Minibinder substitutions against UPF0311 protein OHS58_03500

The target was UPF0311 protein OHS58_03500 from Actinomycetes, possibly a single domain of it.

Target sequence: MTHPELTMELVARLEVLIAEPIDAGVTPAGHRRVIPITGGRVDGPRVTGEVLGIGADWSVVRGDGVAAVTAKYLIRTDDGVVLTVTNPGAFTAPGIVTSPRIEAPEGPYAWLNDAVLVGTLVPLLDGARPRGVSLQFHQVRVK

Starting binder sequence: MLKIITFEEAYEFVKKNMKEILKDPDQWKAFEKLFELFKEHYKGKKKVSENAVYSFLFQAIFYIGWELDR

Folding the sequences together gives this model.
């Protein structure tokens, strides 16, 4: 028996806006920095809506120097459904890959509860200034 | 495998990847300060993992860029 091939299909493009980081200092978990999430936009093809202005990224720099992140926030779809996103990852070379989970109520988005998602993340800049992060979520399936 | 690089290589890598941000003189000053603190954190070491450098890069982008809004 051999492992099946996987496919990846784009679910959504996100722009997640942030505010000034809150430096919580060095703790036993590492250097804790919390980055407030203030809003944003989600563009399809499978999910379209807005990022709600409640949430944060709970970043920690581990003792080995790697930053591990976990963002948690809400999306309200254009048709009024509220989704809960939990998106952990680590900043590693050559770029950050995350494993988002999306929790959805019964209805047209319930398939998200069982979806295996992979995310990418790059800085979202306005000239020289960071505004937030640009993300893409892809669903991984067996081919 | 995890690549280990010198702090000189890390500096040039991070500077290259922050090129647009570092056009601002205040951001340049903040970067220099943060990079020295990064090196001091690893006091006694000549090299640093590529993953730690990438983590520093991302943190520097968001921390330095935000300082101008204060």
């Amino acid at each position: 028996m051999t492992h099946p091939e996987l496919t990846m299909e784009l679910v959504a493009r996100l722009e997640v806006l942030i505010a000034e980081p809150i430096d919580a200092g060095v703790t036993p978990a590492g250097h804790r920095r919390v980055i407030p999430i203030t809003g944003g936009r989600v563009d399809g093809p499978r999910v379209t809506g807005e990022v709600l202005g409640i949430g944060a990224d709970w970043s920690v720099v581990r003792g080995d120097g790697v930053a591990a992140v976990t963002a948690k926030y809400l999306i309200r779809t254009d048709d009024g459904v509220v989704l809960t996103v939990t998106n952990p990852g680590a900043f590693t070379a050559p770029g950050i890959v995350t494993s988002p989970r999306i929790e959805a109520p019964e209805g047209p988005y319930a398939w998200l509860n069982d979806a295996v998602l992979v995310g990418t993340l790059v800085p979202l800049l306005d000239g020289a200034r960071p505004r937030g992060v640009s993300l893409q979520f892809h669903q991984v399936r067996v081919k | 495998m995890l690549k280990i690089i010198t702090f000189e290589e890390a500096y040039e890598f991070v500077k290259k990847n922050m090129k647009e941000i570092l056009k601002d003189p205040d951001q340049w000053k903040a970067f220099e300060k943060l990079f020295e603190l990064f090196k001091e954190h690893y006091k006694g070491k000549k090299k640093v993992s590529e993953n730690a450098v990438y983590s520093f890069l991302f943190q520097a982008i968001f921390y330095i860029g935000w300082e101008l809004d204060r």

All structures and effects described here are model predictions, and none has been checked by experiment.

Mutant 1 introduced Y54E+S55R+L68E into the starting binder, the initial template (the best design so far). Binder Tyr54 had lain along target Thr92 to Gly95, Ser55 had hydrogen-bonded to the backbone of target Ala67 and Phe91, and Leu68 had no stable contact. The mutant ranked lower and could not be placed reliably on the target. Charged side chains probably suited this largely nonpolar patch poorly.

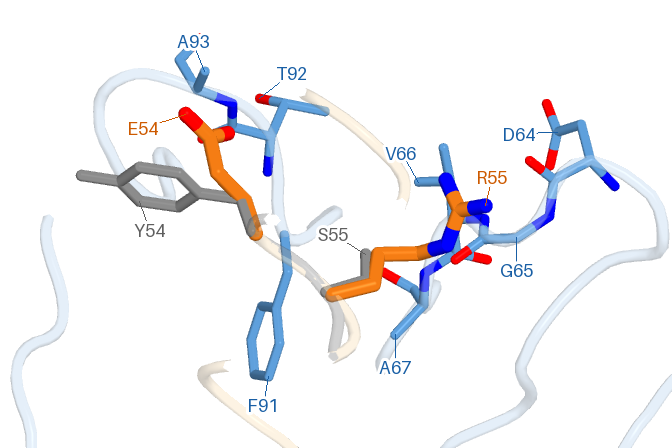
S55R and Y54E overlaid on the earlier pose near target Val66, Ala67 and Phe91, with old side chains gray, new ones orange and target residues blue. In every panel, a dashed line is a polar contact in that particular model; the text goes by what most predictions agree on, which may be fewer bonds.

Mutant 2, F13Y+Y54F+S55T, changed the same Tyr54 and Ser55, along with Phe13, which had no lasting target contact. It ranked much higher and became the template. Phe54 added contacts with target Phe91 and Ile96, Thr55 kept the hydrogen bond to Ala67 but not to Phe91, and Tyr13 stayed clear of the target. Removing a hydroxyl at 54 and adding a methyl at 55 may have improved nonpolar packing, though neither was tested alone.

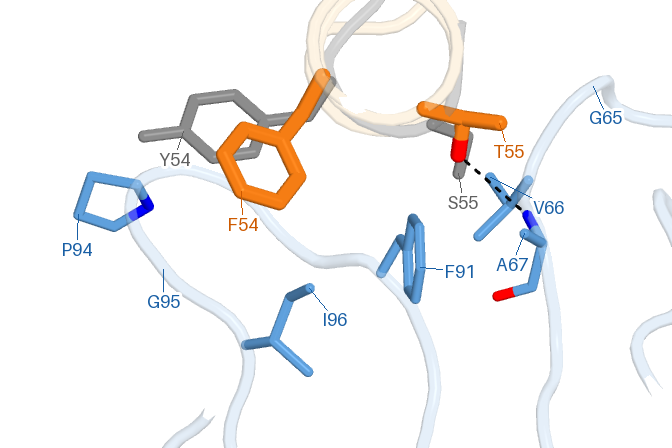
Y54F and S55T with target Val66, Ala67, Phe91 and Ile96.

In mutant 3, I21T+F54L+T55E, the binder residues replaced were Ile21, resting on target Leu125, and Phe54 and Thr55, which shared target Phe91. The combination was predicted to be strongly deleterious, and no dependable pose emerged. Leucine lacks the ring's broad face, and glutamate would have pushed a charge toward backbone carbonyls; either could have contributed.

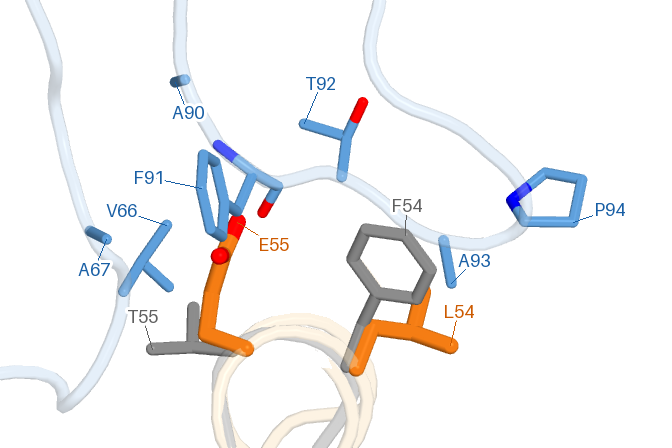
F54L and T55E superimposed on the earlier pose beside target Ala67 and Phe91 to Pro94.

Mutant 4 carried Y42K+F58L+G65L. Binder Phe58 had sat against target Phe91, Ile96 and Leu121 to Pro123, while Tyr42 grazed target Asp64 and Gly65, and the binder's own Gly65 grazed Ala128 and Pro130. This design ranked far lower, with its placement uncertain. A branched leucine may have fitted the hydrophobic patch poorly at 58, or found too little room at 65.

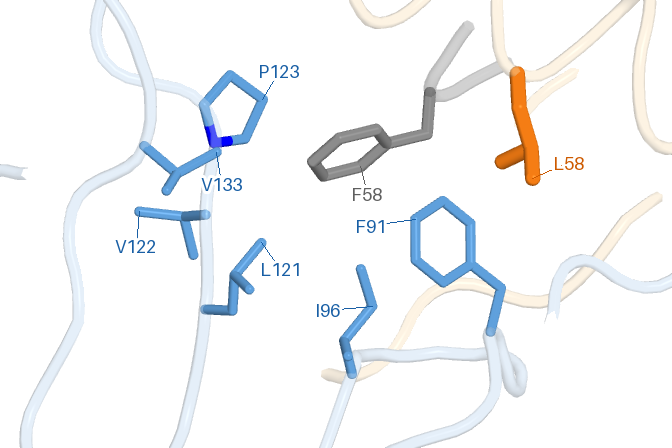
F58L laid onto the earlier pose among target Phe91, Ile96, Leu121 and Pro123.

Mutant 5 made two conservative substitutions, W66Y+R70K. Binder Trp66 had covered target Ile18, Glu20, Pro21 and Pro130, and Arg70 had formed a salt bridge with Glu20. The pair was predicted to be deleterious. Lys70 kept the salt bridge, but Tyr66 no longer reached Ile18, suggesting that the larger indole spanned this surface better.

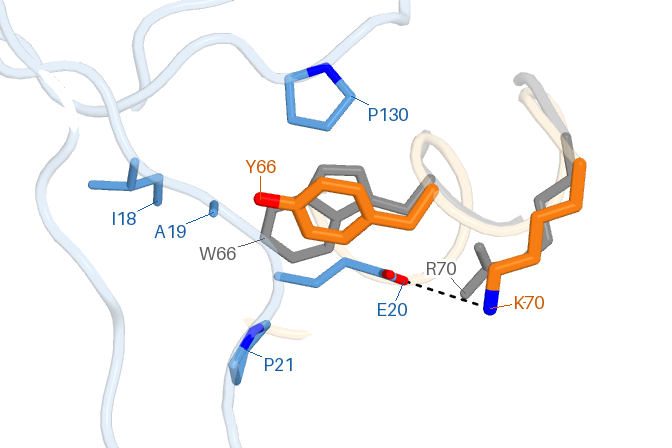
W66Y and R70K with target Ile18, Glu20, Pro21 and Pro130.

For mutant 6, L2S+Y42F+Q59F, the original binder residues had little contact: Leu2 had none that persisted, Tyr42 brushed target Asp64 and Gly65, and Gln59 brushed Arg33, Val61 and Ala67. It ranked lower. Phe42 settled against target Asp64 and Phe59 against Ala67 and Phe91, so the added contacts did not explain the result.

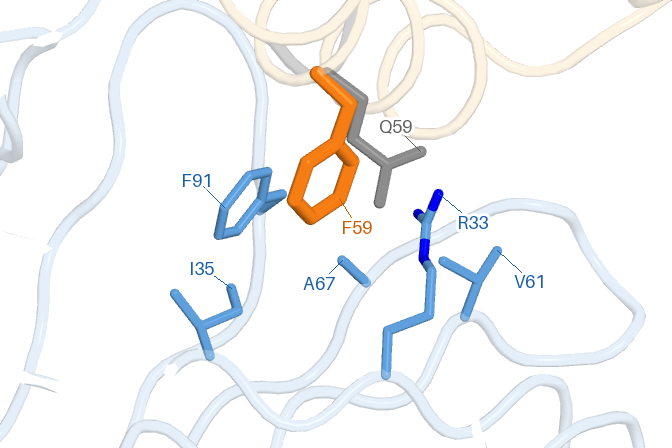
Q59F near target Arg33, Val61, Ala67 and Phe91.

Mutant 7 was T55D+F62L+D69W. Binder Thr55 had hydrogen-bonded to target Ala67, Phe62 had nestled among Ile18, Pro123, Pro130 and Gly132, and Asp69 had paired with Arg129. A strongly deleterious effect was predicted, and the complex was poorly defined. Aspartate cannot donate threonine's hydrogen bond, but the smaller side chain at 62 and the bulk at 69 were also plausible causes.

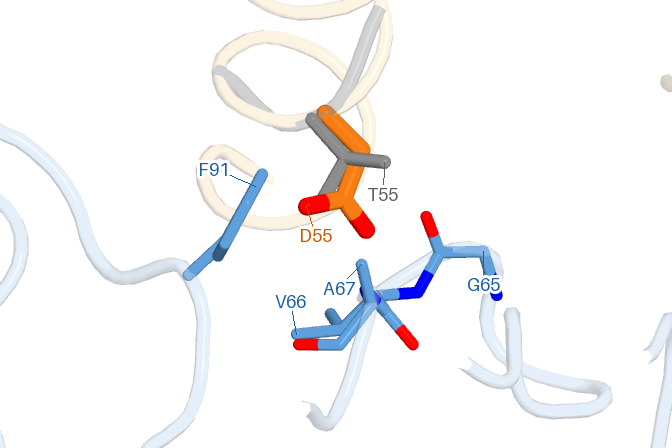
T55D overlaid on the earlier pose by target Gly65, Val66, Ala67 and Phe91.

Mutant 8 combined S49Y+N51F+F54T. Binder Ser49 had skimmed target Asp64 and Val66, Asn51 had touched Val66 and Thr92 and hydrogen-bonded to the Ala93 backbone, and Phe54 had covered Phe91 to Ile96. The ranking fell far lower, with no trustworthy pose. The substitutions removed both a hydrogen-bonding amide and an aromatic ring, which probably undermined the hold on this target loop.

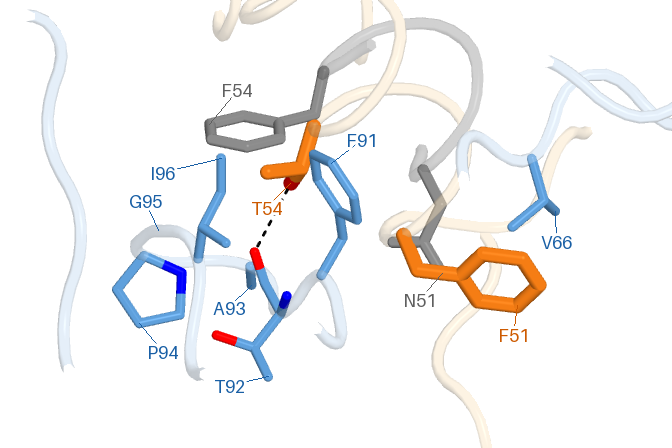
F54T and N51F with target Val66 and Phe91 to Ile96.

In mutant 9, Y42F+Y63D+D69N, binder Tyr42 had only marginal contact with target Asp64 and Gly65, Tyr63 had no consistent partner in the template, and Asp69 had its salt bridge to Arg129. The set was predicted to be beneficial and was carried forward. Asp63 formed a salt bridge with target Arg33, while Asn69 lay against Arg129 without one. Phe42 met target Asp64, and binder His41 gained a hydrogen bond to the Gly63 backbone. The new charge pair may have helped, but its share could not be separated.

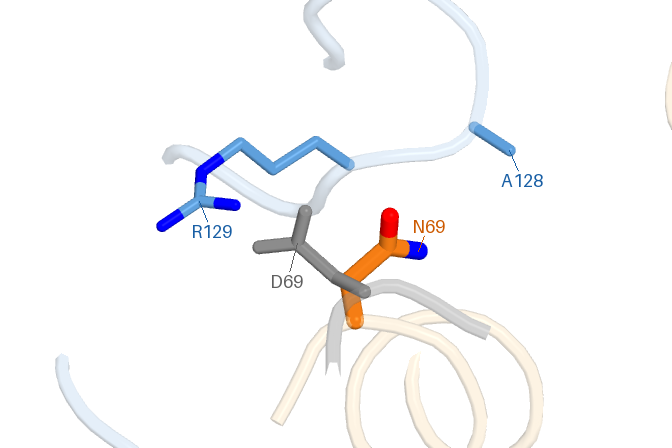
D69N beside target Ala128 and Arg129.

Mutant 10, H41K+F54Y, replaced binder His41, bonded to target Gly63, and Phe54, which lay on Phe91 and Ala93 to Ile96. It ranked lower than the template. Tyr54 kept the same partners, but Lys41 made no stable contact and binder Phe42 left Asp64. Loosening of this edge could explain the result, as could the restored hydroxyl at 54.

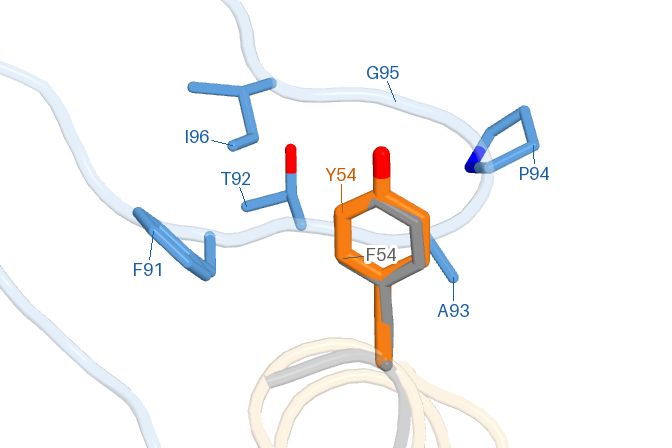
F54Y with target Phe91 to Ile96.

Mutant 11 introduced S49Q+F62Y+R70K. Binder Ser49 had lightly touched target Val66, Phe62 had occupied the site between Ile18, Pro123, Pro130 and Gly132, and Arg70 had paired with Glu20. The prediction was strongly deleterious. Tyr62 added a hydrogen bond to the Gly132 backbone and Gln49 remained peripheral, but Lys70 scarcely reached Glu20, and binder His41 and Phe42 lost their contacts. The extra bond apparently did not offset these losses and the cost of stripping water from a hydroxyl.

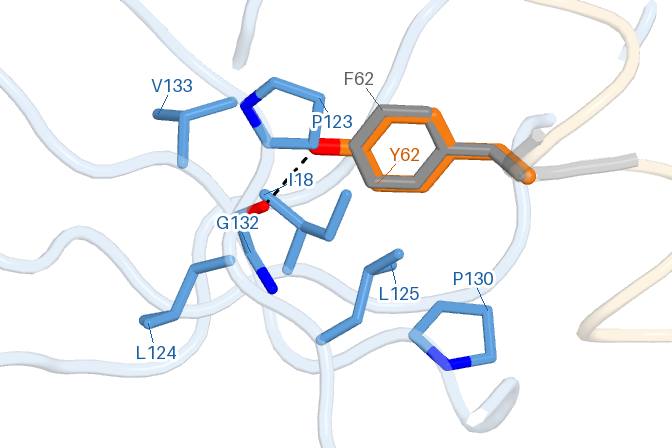
F62Y among target Ile18, Pro123, Pro130 and Gly132.

Mutant 12, F58L+D63T+R70K, altered binder Phe58 on the patch around target Leu121, plus Asp63 and Arg70, the partners of Arg33 and Glu20. It ranked much lower and gave no reliable pose. Threonine could not preserve the charge pair with Arg33, and leucine at 58 was again a possible cause.

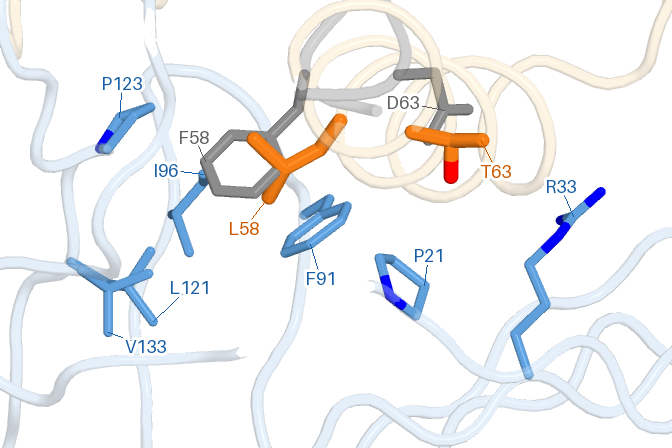
F58L and D63T with target Arg33, Phe91, Ile96, Leu121 and Pro123.

Mutant 13 was E50N+N51Q+F58M. Binder Glu50 had leaned on target Ala93, Asn51 had bonded to that residue's backbone, and Phe58 had covered Phe91, Ile96 and Leu121 to Pro123. The effect was predicted to be about neutral, and the template was kept. Asn50 hardly touched Ala93, Gln51 retained only Val66, and Met58 held Phe91, Ile96 and Pro123. Flexible methionine may have adapted to the patch better than leucine, and the hydrogen bond from 51 seemed dispensable here.

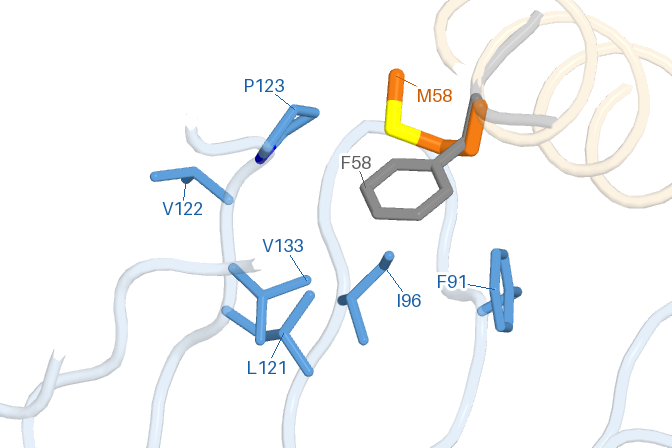
F58M against target Phe91, Ile96 and Leu121 to Pro123.

Mutant 14 carried T55I+F58M+D63W, replacing binder Thr55 at target Val66, Ala67 and Phe91, Phe58 on the hydrophobic patch, and Asp63 opposite Arg33. It was predicted to be highly deleterious, leaving the pose unresolved. Since Met58 had been tolerated in mutant 13, the likelier causes were the loss of the hydroxyl at 55 or the exchange of a charge for bulk at 63.

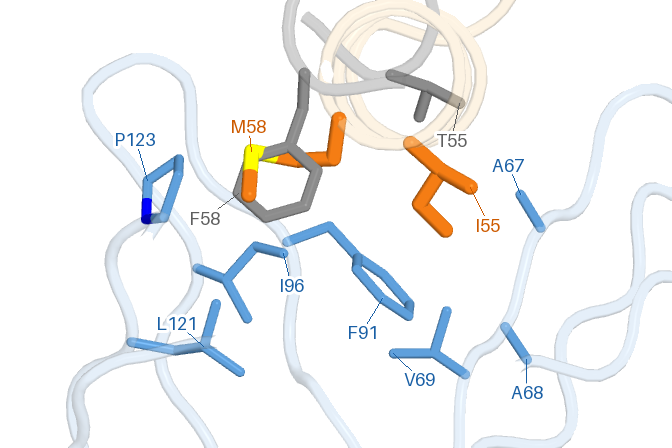
T55I and F58M with target Ala67, Phe91, Ile96, Leu121 and Pro123.

In mutant 15, D24T+Q59N, binder Asp24 had no persistent target contact, and Gln59 had grazed target Arg33, Ser59, Val61 and Ala67. The mutant ranked higher and took over as template. Thr24 stayed off the target and Asn59 only brushed Arg33 and Val61, but binder Thr55 now reached Val61 and the Asn69 backbone hydrogen-bonded to Arg129. The shorter side chain at 59 may have let the helix settle, although the direct contacts offered little explanation.

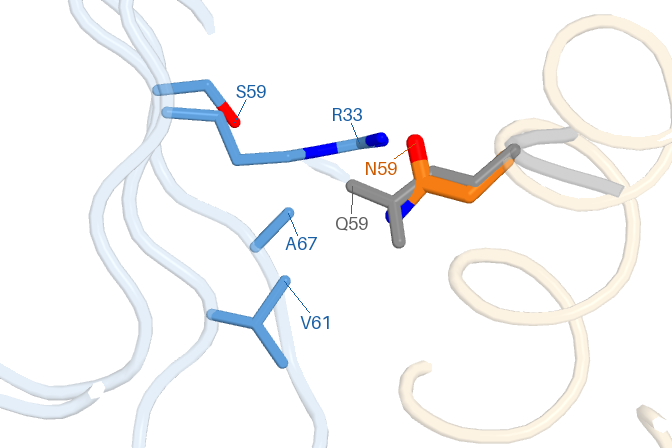
Q59N near target Arg33, Ser59, Val61 and Ala67.

Mutant 16 was Y13I+F62L. Binder Tyr13 had just reached target Pro94, and Phe62 had contacted Ile18, Pro123, Pro130 and Gly132. These substitutions were predicted to be deleterious. Ile13 had no stable contact and Leu62 kept only Pro130, while binder Ile61 lost Pro123 and Trp66 lost Ile18. Leucine probably underfilled the site and loosened its neighbors.

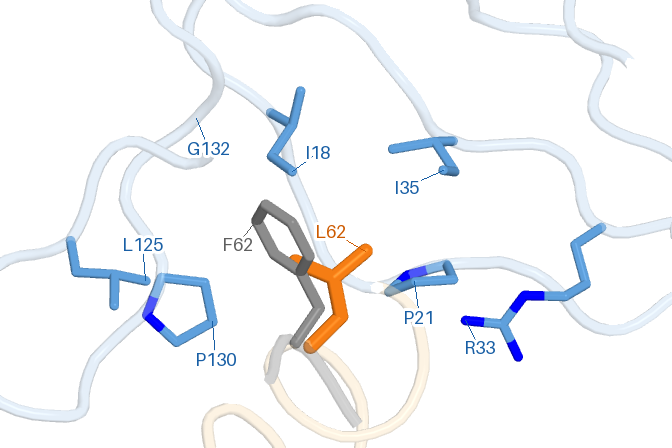
F62L with target Ile18, Pro21, Leu125, Pro130 and Gly132.

Mutant 17, N51D+F54L+G65V, changed binder Asn51 and Phe54, both on the target loop around Ala93, and binder Gly65, close to Ala128 and Pro130. It ranked far lower and could not be positioned with confidence. As in mutants 3 and 8, losing the ring at 54 was a likely factor, though a charge at 51 or crowding at 65 could have contributed.

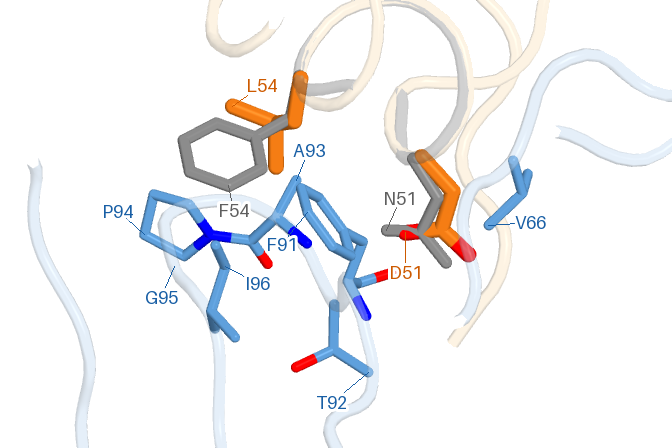
F54L and N51D superimposed on the earlier pose by target Val66 and Phe91 to Ile96.

Mutant 18 combined T55L+F62Q+N69Q. Binder Thr55 had fitted against target Val61 and Gly65 to Ala67, Phe62 had sat between Ile18 and Pro123, and Asn69 had engaged Arg129. The outcome was predicted to be strongly deleterious, without a credible pose. Leucine at 55 could not make the side-chain hydrogen bond, and glutamine at 62 was probably too polar for its site.

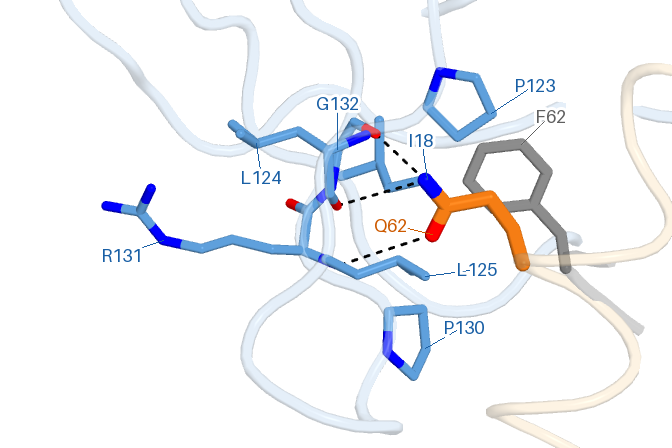
Position 62 in F62Q, with target Ile18, Pro123, Pro130 and Gly132.

The best design overall was mutant 15, carrying F13Y+D24T+Y42F+Y54F+S55T+Q59N+Y63D+D69N. It ranked far higher than the starting binder, with a confidently predicted interface.

Final binder sequence: MLKIITFEEAYEYVKKNMKEILKTPDQWKAFEKLFELFKEHFKGKKKVSENAVFTFLFNAIFDIGWELNR

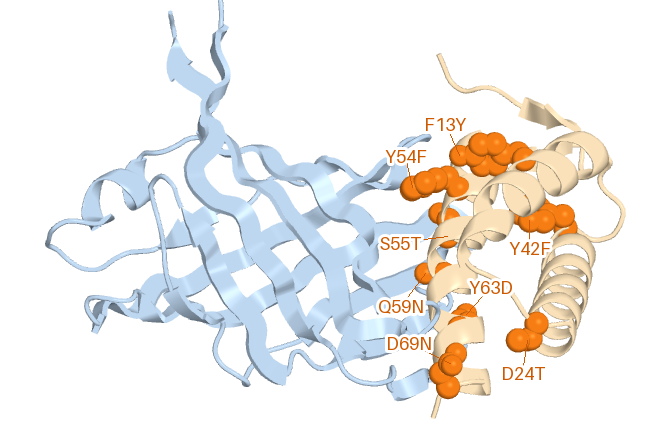
The final complex, with the target pale blue, the binder pale orange and side chains that differ from the start as orange spheres.

The predictions favored a row of aromatic side chains on the binder's third helix: Phe54 over target Phe91 to Ile96, Phe58 on the Leu121 and Pro123 patch, Phe62 between Ile18 and Pro130, and Trp66 across Ile18 to Pro21. Methionine appeared acceptable at 58. Position 55 favored a small hydroxyl side chain, as in threonine, able to bond to the target Ala67 backbone. Around this core, the preferred design paired binder Asp63 with target Arg33 and Arg70 with Glu20, placed His41 at the Gly63 backbone and Asn69 at Arg129, and kept a short polar residue at 59.

The predictions disfavored mutants with nonaromatic residues at 54, leucine at 58, replacements for Phe62 or Trp66, charged or larger aliphatic residues at 55, valine or leucine at binder position 65, or lysine at 70. Because every mutant combined substitutions, these preferences remained inferences about the individual positions.